Our target is a YugN-like family protein from Cohnella.

Here is its sequence: MLLDNTGLNGMRSDLGHLDESGDKLGFVRWQWEYRRATYDLKLHDRTNGQDYFLRITTRAIEGKLENPDAILEVEAVYIGRATFPHGLDYESPIPQPILNAATQRTQDLKKLLS

And here is the starting minibinder: GFREFLESEGYEEEFINFASFNADHFFDWLEDEGLEFTEENIEAYFAFYPDPDSEVAKKFKSALRKFLNQ

Predicted complex (target, then binder):
Amino acid sequence: MLLDNTGLNGMRSDLGHLDESGDKLGFVRWQWEYRRATYDLKLHDRTNGQDYFLRITTRAIEGKLENPDAILEVEAVYIGRATFPHGLDYESPIPQPILNAATQRTQDLKKLLS
Amino acid sequence: GFREFLESEGYEEEFINFASFNADHFFDWLEDEGLEFTEENIEAYFAFYPDPDSEVAKKFKSALRKFLNQ
Repeated sequence: MLLDNTGLNGMRSDLGHLDESGDKLGFVRWQWEYRRATYDLKLHDRTNGQDYFLRITTRAIEGKLENPDAILEVEAVYIGRATFPHGLDYESPIPQPILNAATQRTQDLKKLLS
Repeated sequence: GFREFLESEGYEEEFINFASFNADHFFDWLEDEGLEFTEENIEAYFAFYPDPDSEVAKKFKSALRKFLNQ
């Protein structure tokens, strides 16, 4: 599920600050290309026992992802049921408590990046 | 470890940094799940990789296989 009203899309930060800000909120960075990475937050629903990822996709617009001074831009924000080990199921419905938690975390991140 | 293996094989620094970072995630996943380092589990990890057919993904997978078989 695409979350297109978070205010995160197009925000820029250096890698060091984005990593620190994400880590404070429980995000873990995963890099699947030289110039693209995701910041993933796992959210667990105790009612259904399922895990969900809030996934923020980014690209390096300046520098390399090995350099904390690299500048990353947020491309998109997704939420989906976590599939092992790094997949998202976009077809499964997202429980409202999970959507609420994800929304709060996106706003918390936006504040740290502002 | 894996980074030293990549250095000894003559990979470029950009690839070594990328692959070492992602290998930490792969090996942590093996440990957390109680899985062995095997060809089957390399395949399982890459089944959900965002772009498994990209040149960098293929190179990383190949490097893991070489490390397994050293």

Every structure and binding effect we discuss is predicted from computer models, and none is measured.

Trial 1 makes two replacements in the binder, E14D in helix 2 and V56R in helix 4. The starting design, our incumbent, has no dependable placement on the target, so we cannot say what either residue touches. With both replacements present, predicted binding appears diminished. The variant's placement is also uncertain, leaving no contacts to explain why.

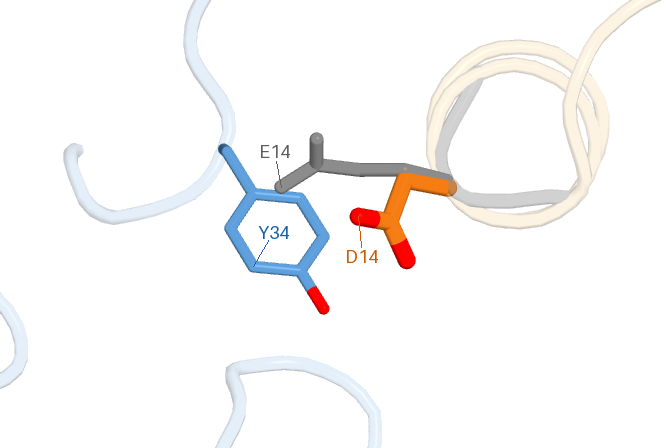
E14D near target Y34, with the old binder laid onto the new pose, the old side chain gray, the new one orange and the target blue. Only one of the repeated predictions is pictured each time, with dashes for its possible hydrogen bonds; the text goes by what most predictions agree on, which may be fewer bonds.

Trial 2 is N17F, trading a helix 2 amide with no known partners for an aromatic ring. Here's what that does: it keeps predicted affinity about the same. The binder still finds no settled position, and we keep the starting design.

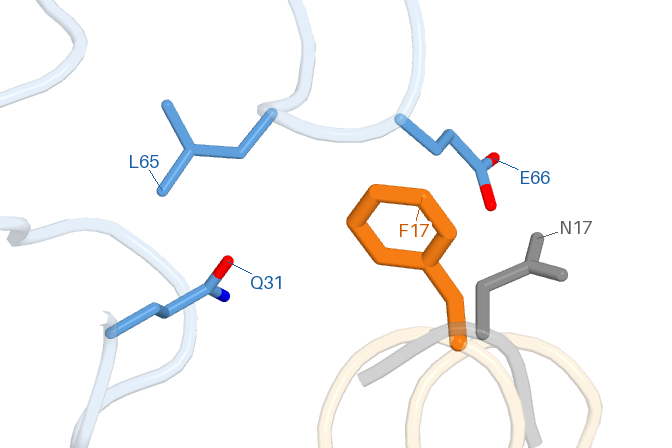
N17F with target Q31, L65 and E66.

Trial 3 pairs H25V in helix 2 with F48W in helix 3, again without contacts to go on. This variant may well bind about as tightly as the incumbent, the prediction suggests. Its placement remains unresolved, and neither replacement is kept.

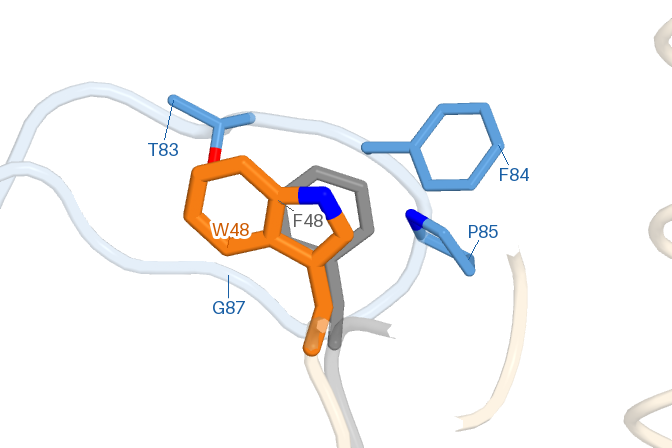
F48W with target T83, F84, P85 and G87.

Trial 4 changes two helix 2 residues whose partners are unknown, with E14R and W29L. Relative to the incumbent, predicted affinity rises, and we carry both forward. Now there is an interface to read. Binder R14 lies against target Y34 and K64 and forms a salt bridge with target E66, while binder L29 grazes target F84. The bridge may outweigh repulsion from the nearby lysine, but we cannot credit either replacement separately.

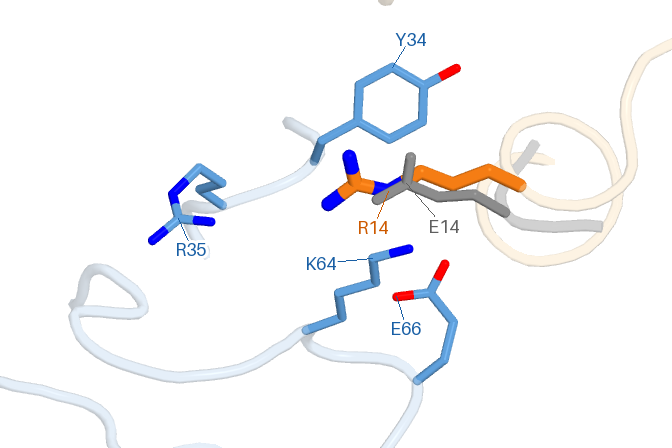
E14R with target Y34, R35, K64 and E66.

Trial 5 combines N22I and A47L. In helix 2, binder N22 rests against target Q31, hydrogen bonding to its backbone and to target W30. In helix 3, binder A47 touches target H86. For predicted binding, the pair is harmful, and the binder loses its defined placement. Isoleucine cannot make those hydrogen bonds, though added bulk at either site could also be responsible.

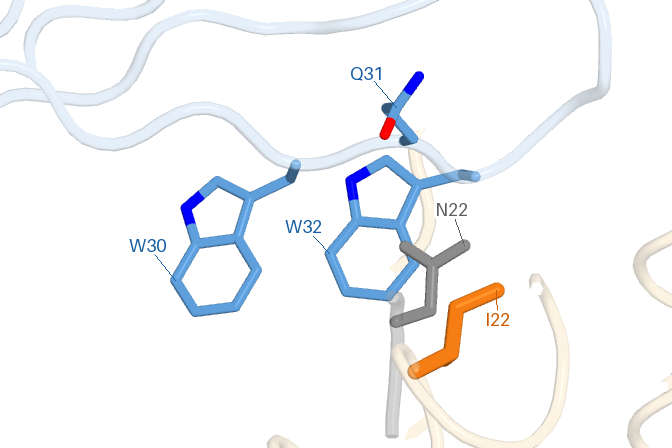
N22I with target W30, Q31 and W32.

Trial 6 is Y49R, at a binder loop residue that leans on target W30 and W32. With arginine there, modelled binding appears diminished. No reliable arrangement emerges, but those tryptophans plausibly prefer an aromatic neighbor to a flexible, charged one.

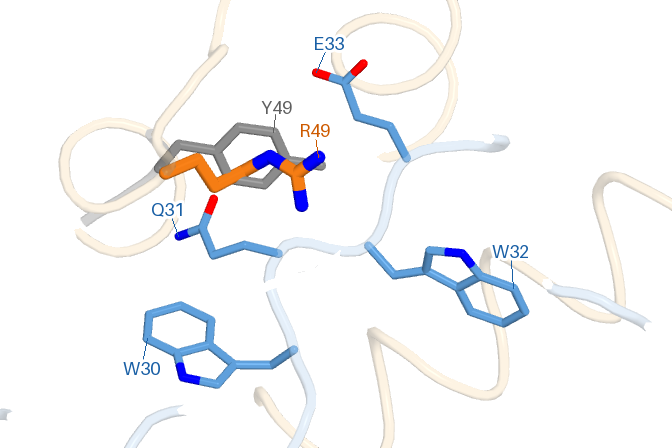
Y49R with target W30, Q31, W32 and E33.

Trial 7 makes N22K alone, replacing the amide that bonds to target W30 and Q31. Here's what lysine does: it sharply lowers predicted affinity. The binder's position becomes uncertain, perhaps because a long, charged side chain fits poorly so near the target's backbone.

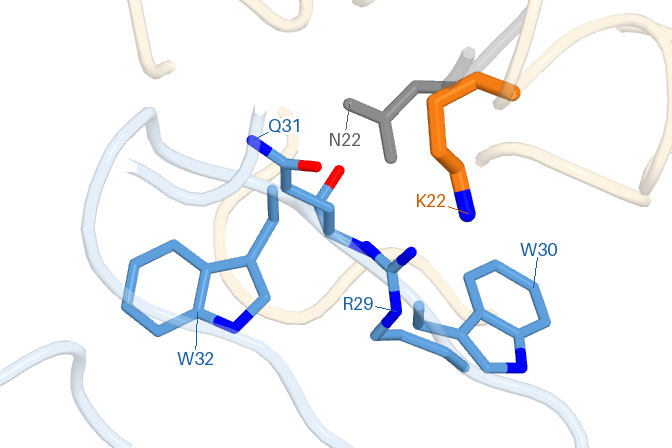
N22K with target R29, W30, Q31 and W32.

Trial 8, N22H, exchanges the same hydrogen-bonding amide for a polar ring. Taken alone, this variant may well bind less tightly than the incumbent, going by the prediction. We get no trustworthy contacts. Histidine can form hydrogen bonds, so its size or geometry may be the obstacle.

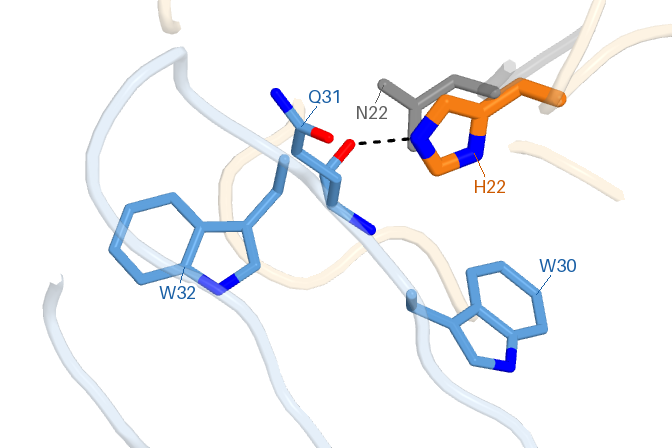
N22H with target W30, Q31 and W32.

Trial 9, N22V, puts a compact hydrophobic group where the asparagine meets target W30 and Q31. Computed affinity falls relative to the incumbent, and placement is again unclear. Valine gives up the hydrogen bonds, and its branching close to the backbone may crowd the site or strain the helix.

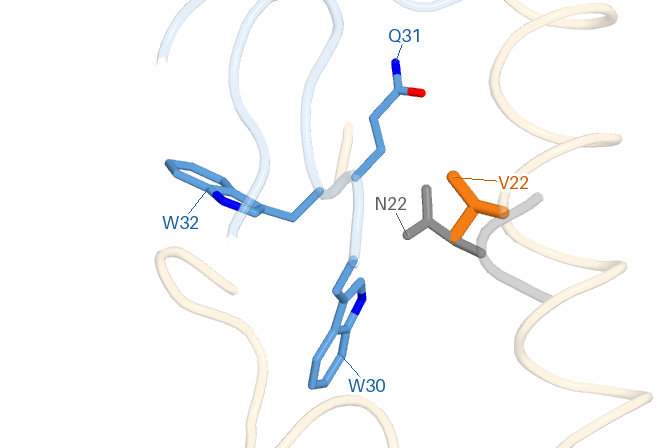
N22V with target W30, Q31 and W32.

Trial 10 brings F21R and A44V. Binder F21, in helix 2, lies across target R29, W30 and Q31, while binder A44, in helix 3, meets target F84 and P85. For predicted binding, the pair is strongly beneficial, and this becomes the incumbent. Binder R21 now forms a salt bridge with target E66, as binder R14 gives up its own. Binder V44 keeps the alanine's partners. A better-placed charge and fuller hydrophobic packing could both contribute.

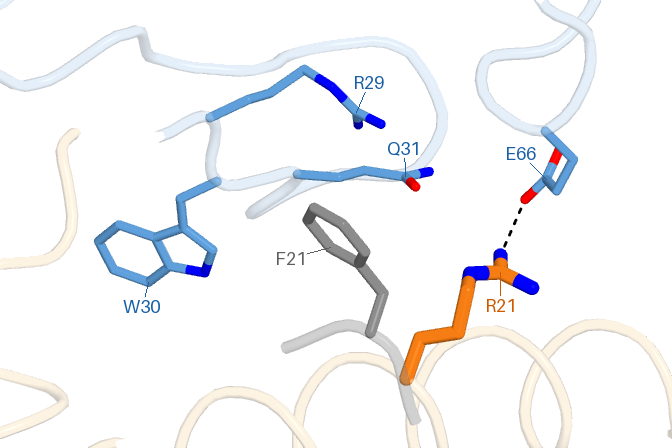
F21R with target R29, W30, Q31 and E66.

Trial 11 is V56P, in helix 4, where the valine contacts target E33 and Y34. In the presence of proline, predicted binding appears greatly diminished. Of those partners it keeps only Y34, and the binder shifts. Binder R14 regains its bridge and binder H25 reaches target W30 and H86, but helix 3 loses contacts with target W30, H86 and R55. Proline may distort its helix, with effects that spread across the interface.

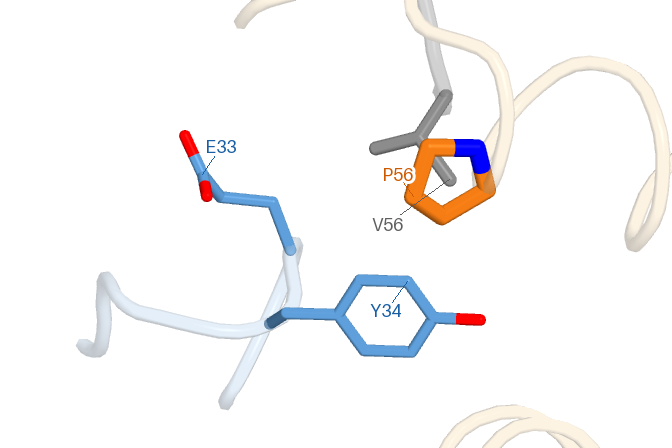
V56P with target E33 and Y34.

Trial 12, N22A, removes the amide that still bonds to target W30 and the backbone of target Q31. Here's what alanine does: it raises predicted affinity, and we keep it. It only brushes Q31, but binder F48 gains contact with target W30, and binder Y49 gains a hydrogen bond to the backbone of target W32. A small, helix-friendly residue may let these aromatics settle in a way that isoleucine, lysine, histidine and valine do not. Those four were tried on an earlier incumbent, however, so the comparison is imperfect.

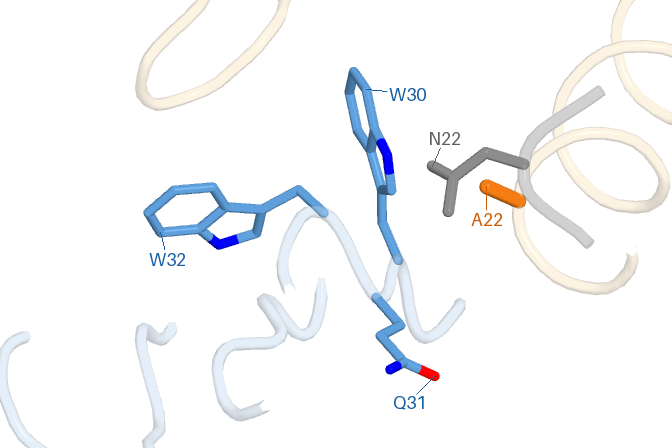
N22A with target W30, Q31 and W32.

Trial 13 combines A47L and F48Q in helix 3. Binder A47 touches target H86. Binder F48 nestles among target W30, A82, F84, G87 and L88, with a backbone hydrogen bond to target R55. This variant is expected to bind far less tightly than the incumbent. Leucine merely skims target P85, and glutamine skims target W30, F84 and G87. Binder L29, E33 and L35 pick up target F84, while binder D51 loses target W32. Removing the ring from a largely hydrophobic patch is the likely cost, although A47L may share the blame.

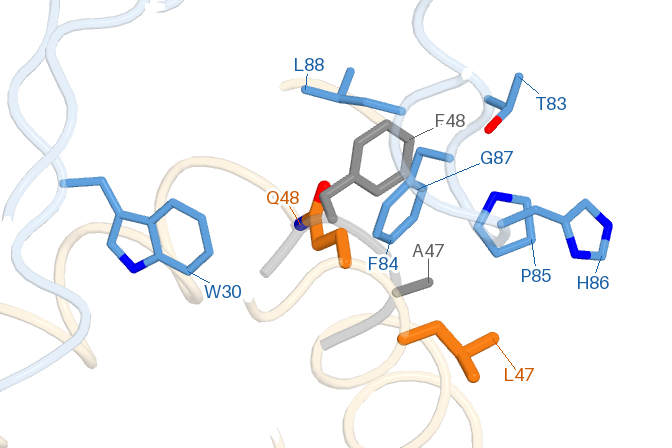
F48Q and A47L with target W30 and the loop from T83 to L88.

Trial 14 makes Y45H and F48I. Binder Y45, also in helix 3, presses against target W30 and hydrogen bonds to it, and binder F48 occupies the patch we just described. Predicted affinity falls steeply against the incumbent. Histidine holds no lasting contact, while isoleucine keeps the backbone bond to target R55 but packs only against target L88. Hydrophobicity alone seems insufficient here, and the reach of one or both original rings probably matters.

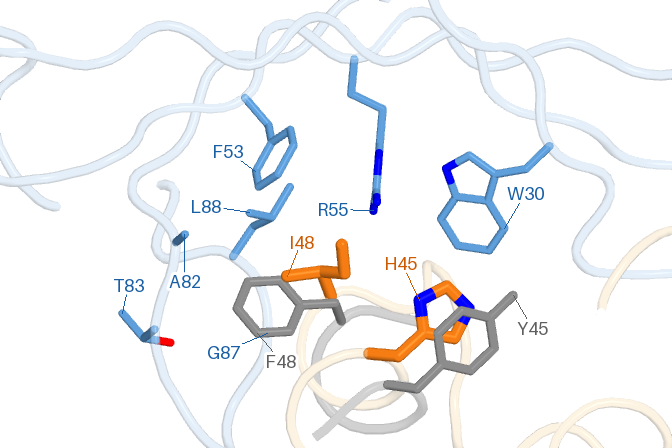
F48I and Y45H with target W30, F53, R55, A82, T83, G87 and L88.

Trial 15 returns to helix 2 with R14Y and L29F. Binder R14 now rests on target Y34, and binder L29 has no consistent partner. For modelled binding, the pair is beneficial, and both join the incumbent. The tyrosine stays against target Y34, and the phenylalanine lightly touches target F84. Meanwhile, the binder's own E33 gains a salt bridge with target K42 and contact with target F84. Pairing two tyrosines may help, as may these indirect gains, but we cannot separate the effects.

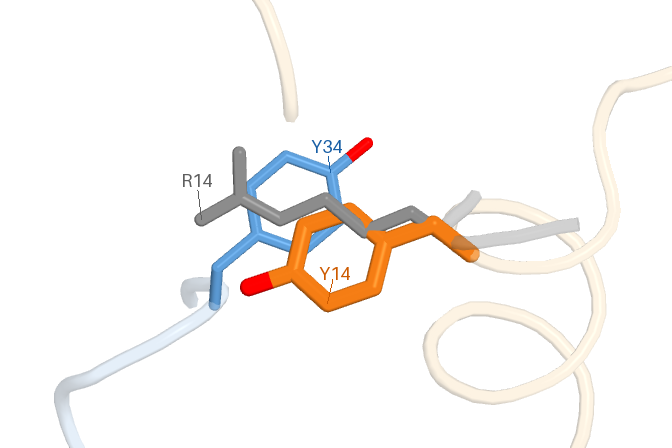
R14Y with target Y34.

Trial 16 tests Y14E and Y49F. Binder Y14 sits against target Y34, while binder Y49 contacts target W30 and W32 and bonds to the latter's backbone. With these replacements, predicted binding appears diminished. Glutamate retains target Y34 and forms a salt bridge with target K64. Phenylalanine retains both tryptophans but loses the hydrogen bond. Around target W30, binder H25 and F29 gain contacts, binder Y45 loses its hydrogen bond, and binder P50 trades that partner for target R55. The lost bonds, or the lost ring at position 14, may outweigh the gains.

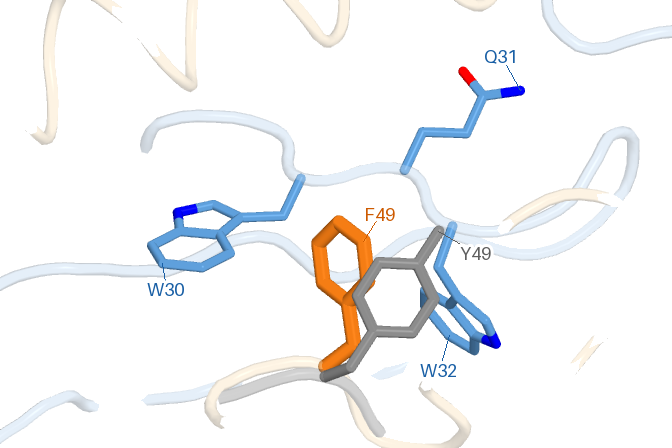
Y49F with target W30, Q31 and W32.

So the best design comes from trial 15. It carries E14Y, F21R, N22A, W29F and A44V relative to the start, has a confidently modelled interface, and is predicted to bind far better.

Here is its sequence: GFREFLESEGYEEYFINFASRAADHFFDFLEDEGLEFTEENIEVYFAFYPDPDSEVAKKFKSALRKFLNQ

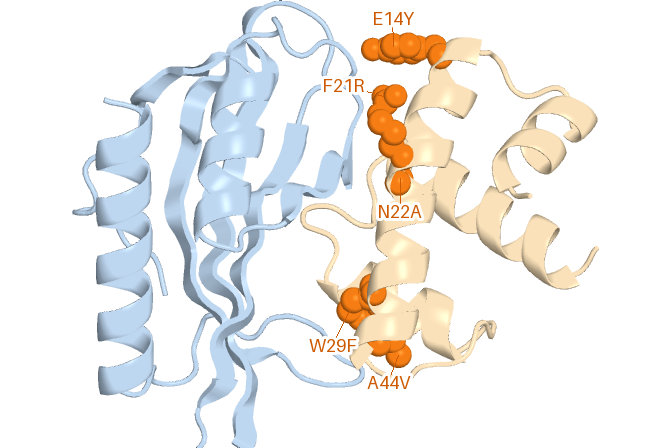
The whole final complex, with the target pale blue, the binder pale orange and side chains that differ from the start as orange spheres.

What, then, does this target want? The predictions favor aromatic side chains around its W30 and W32: phenylalanine at binder position 48, reaching into the neighboring hydrophobic patch, and tyrosines at 45 and 49 that both pack and hydrogen bond, supported by binder H25 and P50. Binder Y14, F18 and V56 cover target Y34, while the compact binder V44 and A47 meet the target loop from F84 to H86. Charges find partners too, binder R21 with target E66 and binder E33 with target K42.

The predictions also favor a small alanine at binder position 22. They argue against bulky or branched residues there, proline at 56 and arginine at 49, and against giving up the aromatic contacts around target W30, even when new contacts appear elsewhere.